# A nanobody interface with an Anaerolineae DUF192 protein

Target, a DUF192 domain-containing protein from Anaerolineae (possibly a single domain of it): MNPMSIVEIKNLSRPLHQPLQVAYCKDFGCKLRGLTFRRALAMDEGLLMDNLRESKLDSAIHMMGVFFDLGIIWLGEDLKVIDRQFARRWLSILSPSRPARYILEVHPDRLGEFEIGHEISY

Starting nanobody (VHH): QVQLQESGGGLVQPGGSLRLSCAASGSVSSIIMSGWYRQVPGKERELVATIFYDGQSGFADSARGRFTISRGNAKNTVYLQMNNLKPEDTAVYYCWSLSKVELLSVTWGQGTQVTVSS

The two are predicted to dock like this:
């Protein structure tokens, strides 16, 4: 079992309105589980999934077993925002516009703090 | 391609039990996650239970403590054991599986009716 660390997300292109500290996840099991069966997600928390390489298949996300809506931000190898989408709870499956390395899942009200081309750090 | 067939539904009195089965066929080795949703007529489907490829499971609050989810020995059949059933558990129960081959996709069963009535 690989422990998940907490990392702080920064938007180098536009300062975030409040801190964002997310669990960092790179193994298959934790990425598959994601935020399933959580009761809620606070504005300052989330999940950063790392595929360790750019991939469209591995960057698809599912909302099966996720009880709340999410904001989904896909990042490239260079940590720039490739795509962002609102994910409706329960049944959604979403893919990025092109292959991504990272998937950042946040409270949907944080989605507007990210635009395509923004440079992200963690 | 995966096909799913549910069975085990029926009529039961409050406090009773039922065991639902979901048999998968086809490309079953591609399944990474399975579970059950349920639907009351006129409402959206809602989550009941999930089981992951490694055997870990999760439940909606309405099911937690009363339902369990498991796989059979061959791992191509998923079971939902429902205990202490209540009238609000009345619904069509749909099994589903999430598969990863060339894309991430969900397959649904045909549904099995569970009716809890005194």
């Amino acid at each position: 079992m690989n422990p998940m660390s907490i990392v702080e997300i920064k938007n180098l292109s536009r300062p975030l309105h409040q801190p964002l500290q997310v669990a960092y996840c790179k193994d298959f099991g934790c990425k598959l589980r994601g935020l399933t069966f959580r009761r809620a997600l606070a504005m300052d928390e989330g999940l950063l999934m790392d595929n360790l390489r750019e991939s469209k298949l591995d960057s698809a996300i599912h909302m099966m077993g996720v009880f709340f809506d999410l904001g989904i931000i896909w990042l490239g190898e260079d940590l720039k925002v490739i795509d962002r989408q609102f994910a409706r709870r329960w049944l959604s499956i979403l893919s990025p516009s092109r292959p991504a390395r990272y998937i950042l899942e946040v409270h949907p009200d944080r989605l507007g703090e990210f635009e395509i081309g923004h440079e992200i750090s963690y | 391609q995966v096909q799913l067939q549910e069975s085990g539904g029926g009529l039961v009195q409050p406090g009773g039990s039922l065991r639902l089965s979901c048999a998968a066929s086809g490309s079953v080795s591609s399944i990474i996650m399975s579970g059950w949703y349920r639907q009351v007529p006129g409402k959206e489907r809602e989550l009941v239970a999930t089981i992951f490829y490694d055997g870990q499971s999760g439940f909606a609050d309405s099911a937690r403590g009363r339902f369990t989810i498991s796989r059979g020995n061959a791992k191509n059949t998923v079971y939902l054991q429902m205990n202490n059933l209540k009238p609000e558990d009345t619904a069509v129960y749909y099994c589903w599986s999430l598969s990863k081959v060339e894309l991430l996709s969900v397959t649904w069963g045909q549904g099995t009716q569970v009716t809890v009535s005194s």

The site included a target helix carrying F28, L32 and R33, the loop residues T36 and F37, a stretch from L57 to F67, and a loop from R88 to I93. At the start, the binder's CDR2 faced the helix and target F37, while CDR1 reached both the helix and target H62 and M64. CDR3 lay along target residues 57 to 64 and against I93, and the binder's framework covered the area around target M64, F67 and W90. Numbering is sequential along each chain and follows no antibody scheme.

All structures and outcomes here were computed predictions, with nothing measured in a lab. Each variant was made from the best design so far, called the incumbent, and compared with it.

## The target helix and the F37 loop

In the I32Y and Y53R variant, the binder's predicted hold on the target was much weaker. In CDR1, Y32 still lay against target F28 and L32, as isoleucine had. In CDR2, however, Y53 had covered the same hydrophobic pair, and arginine found no stable contact. Framework residue L47 also parted from target W90. Uncovering the helix was a plausible cost, although the effects of the two substitutions could not be separated.

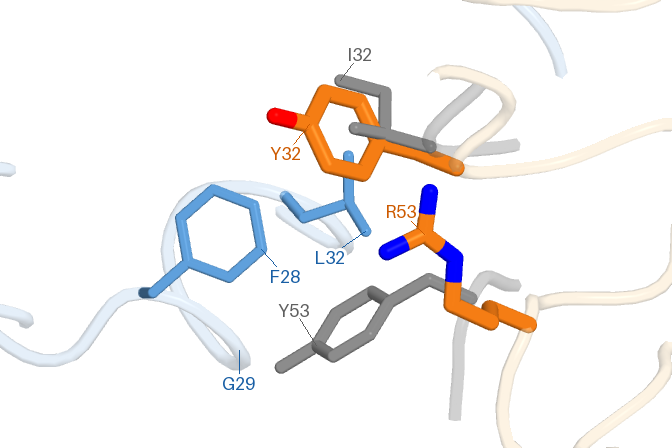
I32Y and Y53R near target F28, G29 and L32, with old side chains in gray, new ones in orange and target residues in blue. The close-ups each come from a single predicted structure, whose polar contacts are dashed; the text goes by what most predictions agree on, which may be fewer bonds.

Predicted affinity for the D54W variant went down sharply. D54 in CDR2 had formed a salt bridge with target R33, and with tryptophan there the binder could not be placed reliably. Trading a small, complementary charge for a bulky neutral ring may have disrupted the fit, but the uncertain structure left this tentative.

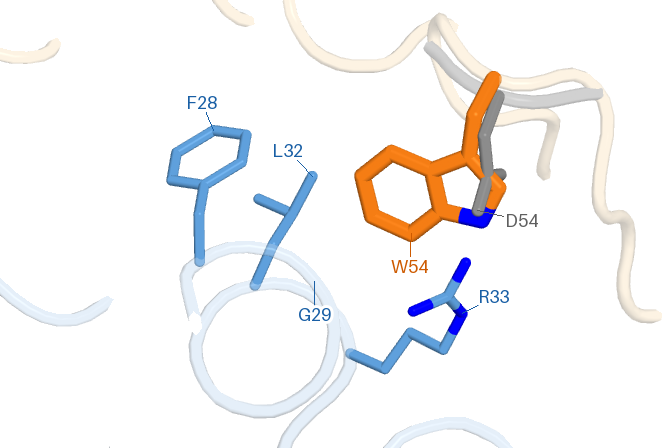
D54W laid onto the earlier design's pose, beside target F28, G29, L32 and R33.

The combination of F52L and Q56S, both in CDR2, was predicted to be a large setback. The F52 ring had spanned target L32, R33 and F37, whereas leucine fell short of F37. Serine gave up the hydrogen bond from Q56 to target R33 and only grazed F37, which binder L47 also stopped touching. Polar and hydrophobic losses could both have contributed.

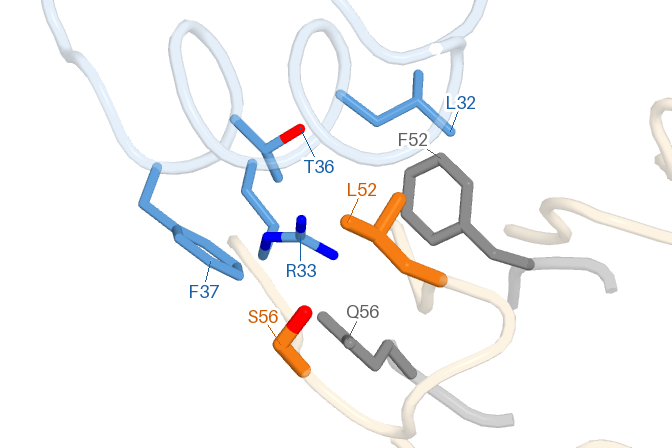
F52L and Q56S with target L32, R33, T36 and F37.

With Y53R and Q56E in place, the modelled binder underperformed the incumbent. E56 turned the hydrogen bond to target R33 into a salt bridge and rested against target F37, but R53 again failed to replace the tyrosine on target F28 and L32. Binder L47 lost target F37, and several CDR3 contacts shifted. Any benefit from the new charge pair was apparently too small to offset the losses.

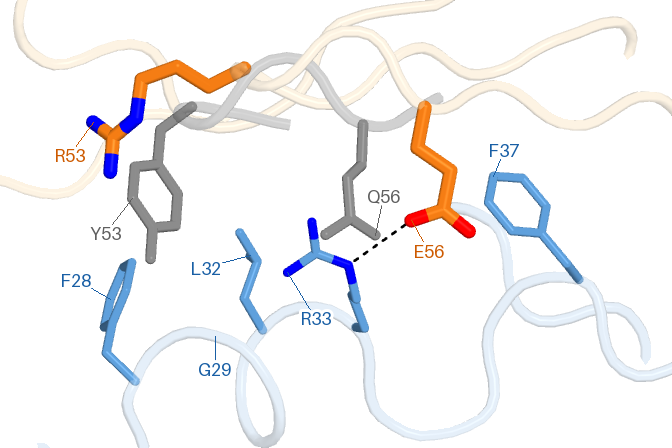
Q56E and Y53R among target F28, G29, L32, R33 and F37.

In the G58Y variant, the binder's computed grip was weaker. Glycine at this CDR2 position had only brushed target F37, while tyrosine packed against it. At the same time, binder L47 lost contact with target G65, suggesting that the added ring crowded a neighbouring part of the interface.

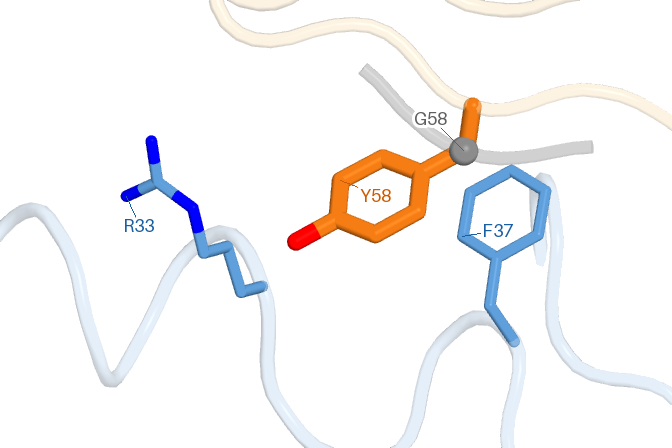
G58Y beside target R33 and F37.

Predicted affinity went down for F52L alone. This time leucine kept target R33 and F37 but missed L32. Binder I32 also lost target F28, binder L47 lost target F37, and CDR3 contacts were rearranged. Leucine seemed unable to bridge the helix and loop as the broad phenyl ring did. The steeper fall in the earlier pairing implied that Q56S had added a cost of its own there.

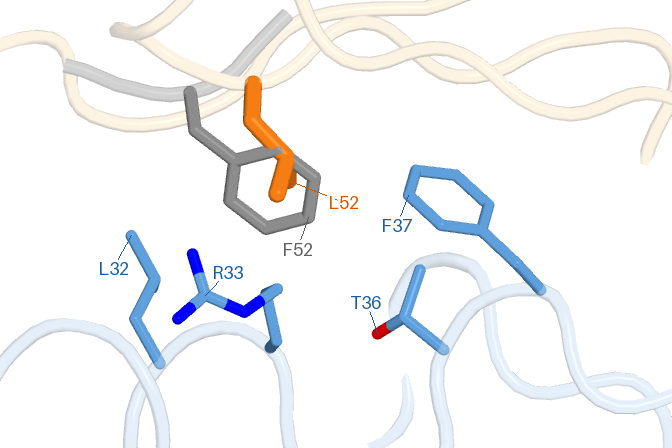
F52L against target L32, R33, T36 and F37.

## The helix and the surface facing CDR3

Together, I32L and L103E were a predicted improvement. The new leucine in CDR1 touched target F28 and L32, just as isoleucine had. In CDR3, position 103 only skimmed target L57 before and after, and binder K100 lost its packing on that residue. These contacts did not explain the gain. Leucine's different branching might have suited the helix, or glutamate might have suited a peripheral position, but neither was tested alone. Both substitutions were carried forward in the new incumbent.

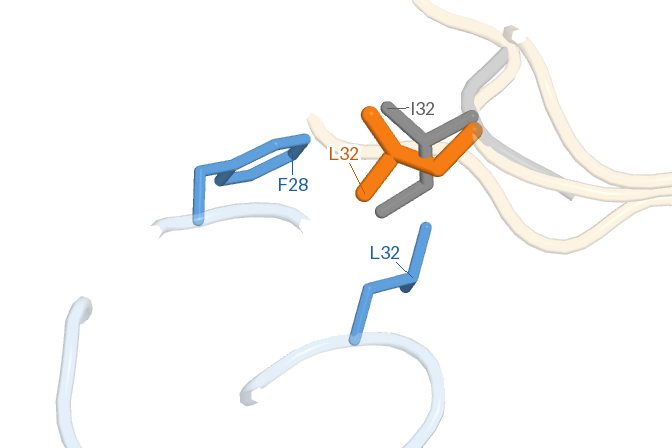
I32L next to target F28 and L32.

With Y53K and E103D, the binder was predicted to fall behind the incumbent. Like arginine, lysine made no lasting contact where Y53 had covered target F28 and L32. D103 remained at the fringe of target L57, and binder K100 gained a hydrogen bond to that residue's backbone. The missing ring was the more evident suspect, since a flexible, charged chain is a poor partner for a hydrophobic patch, though E103D could have contributed.

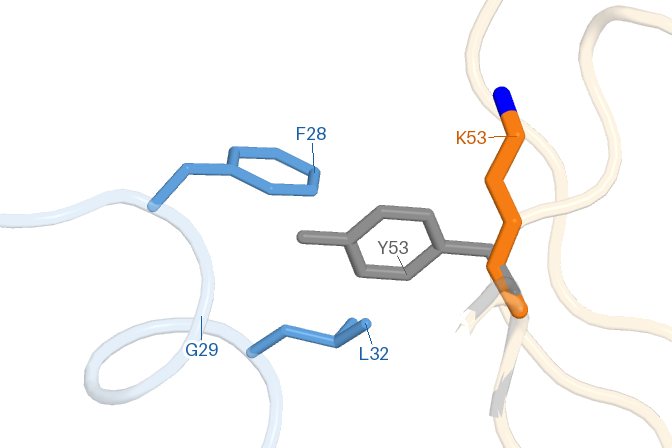
Y53K near target F28, G29 and L32.

In the F52L and Y53R variant, the predicted hold on the target was weaker. The incumbent's F52 reached target L32, R33, T36 and F37, of which leucine retained only R33 and F37. R53 lost the tyrosine's contacts with the helix. Binder L47 also left target F37, and the salt bridge from binder D54 to target R33 disappeared, which suggested that the aromatic pair helped position its neighbours.

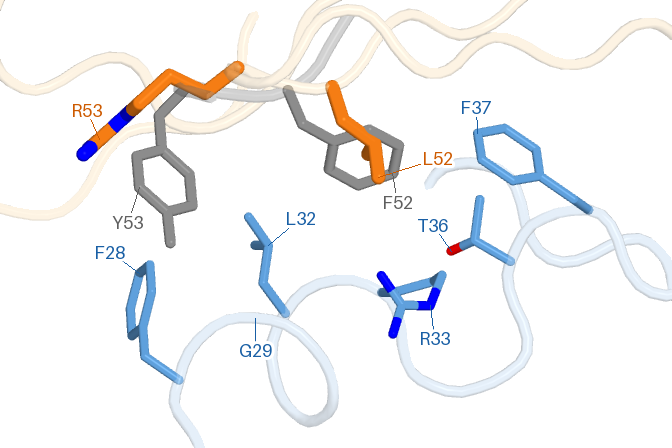
F52L and Y53R with target F28, L32, R33, T36 and F37.

Predicted affinity for the L104M variant stayed about the same. This CDR3 leucine rested on target A60 in the incumbent, and methionine rested on target H62 instead. One hydrophobic side chain of similar size could apparently stand in for the other. The incumbent kept L104.

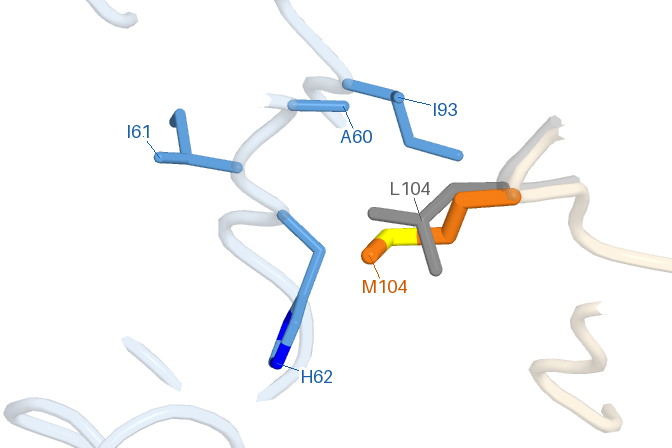
L104M among target A60, I61, H62 and I93.

Pairing T50N with L104G was a setback in the prediction. In CDR2, N50 preserved threonine's contact with target F37 and added a hydrogen bond to the backbone of target M64. Glycine at 104 lost the packing on target A60. Binder V101 settled against target A60, I61 and H62, while the salt bridge from binder K100 to target D58 broke. Removing the leucine may have let CDR3 rearrange unfavorably, although the share due to T50N was unknown.

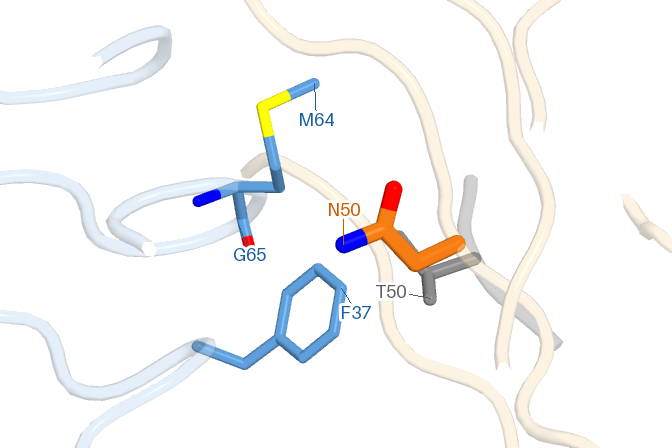
T50N beside target F37, M64 and G65.

With F52Y and Y53R in place, the modelled binder trailed the incumbent by a wide margin. Y52 kept target L32 and R33 and formed a hydrogen bond with T36, but lacked phenylalanine's packing on F37. R53 once more had no steady partner in place of target F28 and L32. The hydrogen bond apparently did not make up for the reduced hydrophobic coverage.

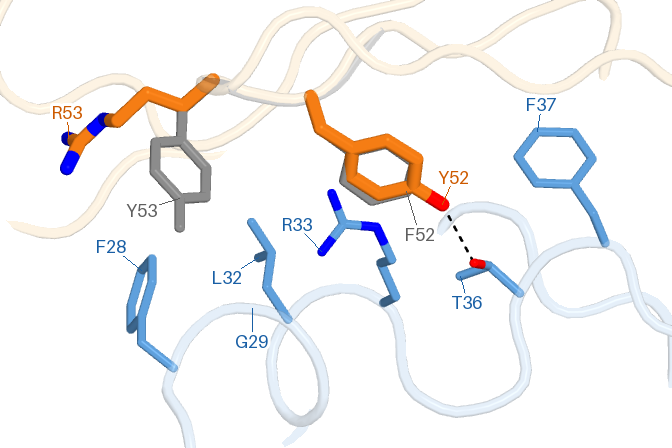
F52Y and Y53R facing target F28, L32, R33, T36 and F37.

In the F52D variant, the binder's computed hold was weaker. Aspartate formed a salt bridge with target R33 but gave up the ring's packing across target L32, R33, T36 and F37. With binder D54 already placed to pair with that arginine, position 52 seemed more useful as a broad nonpolar surface than as another charge.

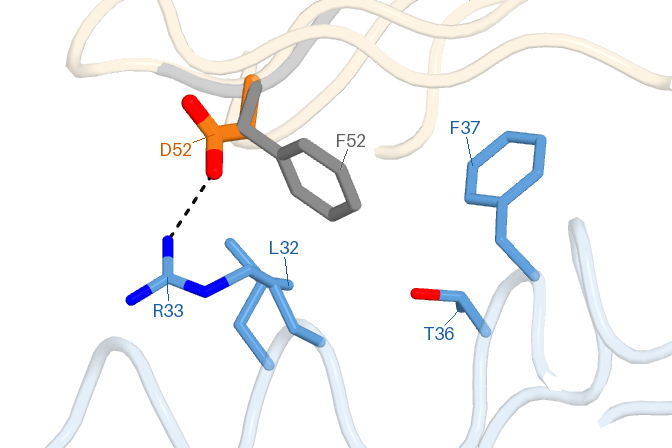
F52D near target L32, R33, T36 and F37.

## Target F37 and the patches around it

T50I was predicted to be an improvement. Like threonine, isoleucine packed against target F37, and framework residue E44 gained a hydrogen bond to target W90 elsewhere. Isoleucine keeps threonine's branching near the backbone while replacing the hydroxyl with hydrocarbon, which probably suited the target's phenyl ring better. A small shift in how the framework sat may also have helped. T50I joined I32L and L103E in the incumbent.

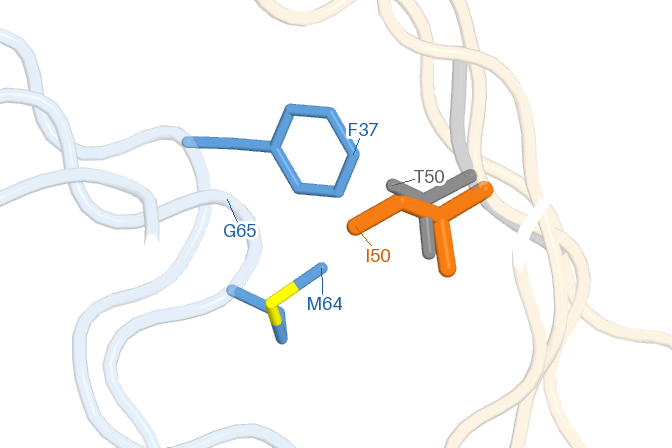
T50I with target F37, M64 and G65.

Predicted affinity for the L32F and G58H variant went down steeply. The binder's L32 had touched target F28 and L32, and phenylalanine kept only the latter. H58 packed on target F37 and F67, where glycine had scarcely reached F37. Binder L104 gained target H62, but binder M33 lost target L32 and binder E44 lost its hydrogen bond to target W90. As with G58Y, binder L47 came away from target G65. That recurrence suggested crowding at position 58, without clearing L32F.

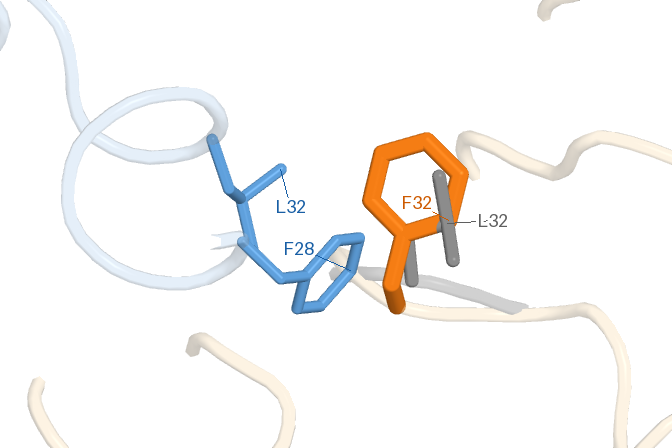
The binder's L32F beside target F28 and L32.

L104S was a large predicted setback. In this incumbent the leucine nestled against target A60, I61 and I93, whereas serine made only glancing contact with target L57, A60 and I93. Binder M33 also lost target M64, and the hydrogen bond from binder E44 to target W90 vanished. A small polar side chain probably left the hydrophobic patch underfilled, consistent with the tolerance for methionine and the poorer showing of the variant containing glycine.

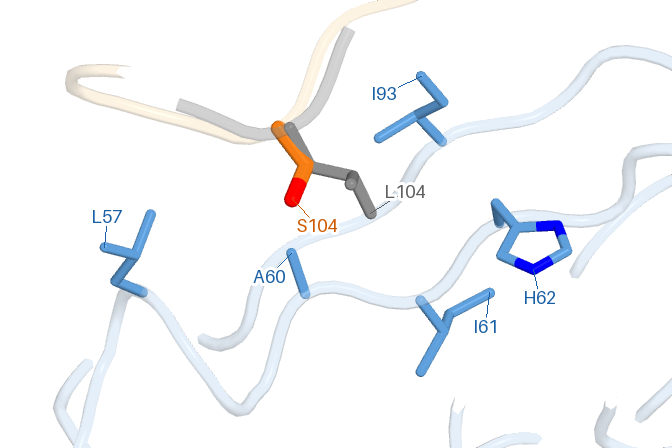
L104S among target L57, A60, I61, H62 and I93.

With D54H in place, the binder was predicted to underperform the incumbent. Histidine lost the salt bridge to target R33 and found no stable replacement. Binder F52 also slipped off target F37, and binder M33 off target M64. Taken with D54W, this suggested that a small acidic residue mattered at position 54.

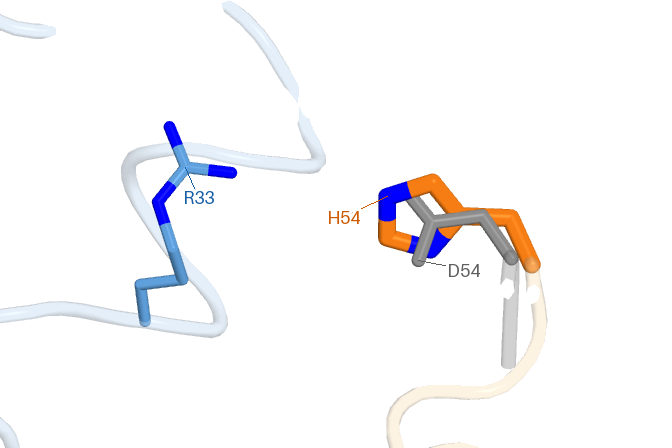
D54H next to target R33.

In the F52Y and Q56D variant, the binder's predicted hold was essentially unchanged. Y52 again exchanged packing on target F37 for a hydrogen bond to target T36, while D56 replaced glutamine's hydrogen bond to target R33 with a salt bridge. The substitutions may each have been neutral, or they may have cancelled out. Tyrosine was thus tolerated at 52 in a setting that retained Y53, but neither substitution was carried forward.

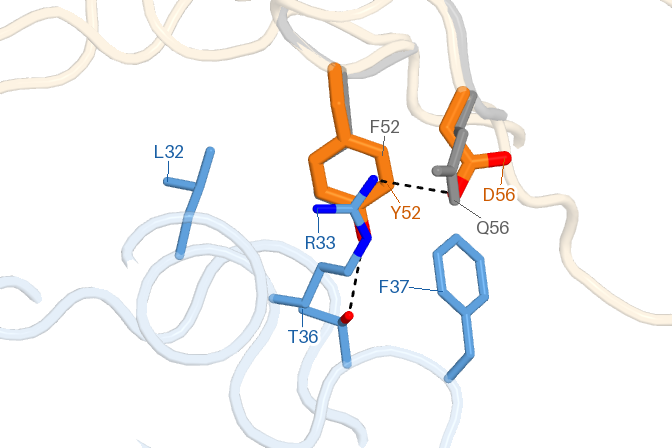
F52Y and Q56D with target L32, R33, T36 and F37.

## The whole interface

The best design overall carried I32L, T50I and L103E. It was predicted to bind far better than the starting nanobody, and its interface was modelled with confidence.

Final sequence: QVQLQESGGGLVQPGGSLRLSCAASGSVSSILMSGWYRQVPGKERELVAIIFYDGQSGFADSARGRFTISRGNAKNTVYLQMNNLKPEDTAVYYCWSLSKVEELSVTWGQGTQVTVSS

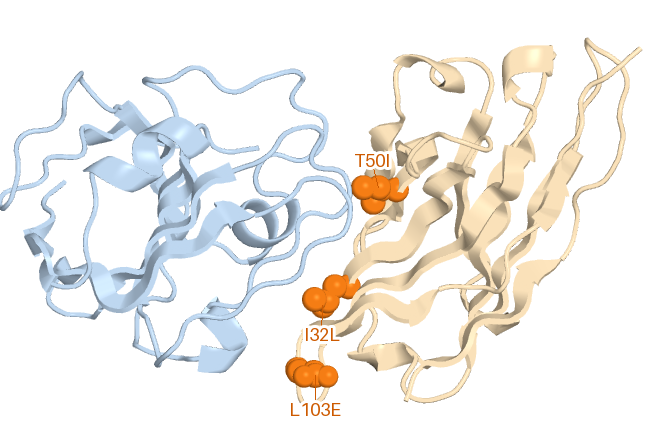
The whole final complex, with the target in pale blue, the binder in pale orange and the side chains from I32L, T50I and L103E as orange spheres.

At the target helix, the predictions favored hydrophobic cover for F28 and L32, supplied by an aliphatic residue at binder position 32 and aromatic rings at 52 and 53. For target R33, they favored aspartate at binder position 54, supported by a hydrogen-bonding or acidic side chain at 56. Beside target F37, isoleucine was preferred at binder position 50 and glycine at 58.

In CDR3, the predictions favored a sizeable hydrophobic residue at 104, either leucine or methionine, and accommodated glutamate at the peripheral position 103. Binder M33, Y37, E44, L47, W96, L98, K100, V106 and W108 completed the modelled interface, much of it around target M64 and W90, but were never varied.

The predictions argued against leucine or aspartate at binder position 52, loss of the acid at 54, a ring at 58 and a tiny residue at 104. Every variant with a positive charge at 53 or an aromatic residue at 32 also fared worse, though always alongside a second substitution. Across the site, they favored keeping hydrophobic packing intact, since no variant that gave up aromatic packing at 52 or 53 for a new hydrogen bond or salt bridge came out ahead.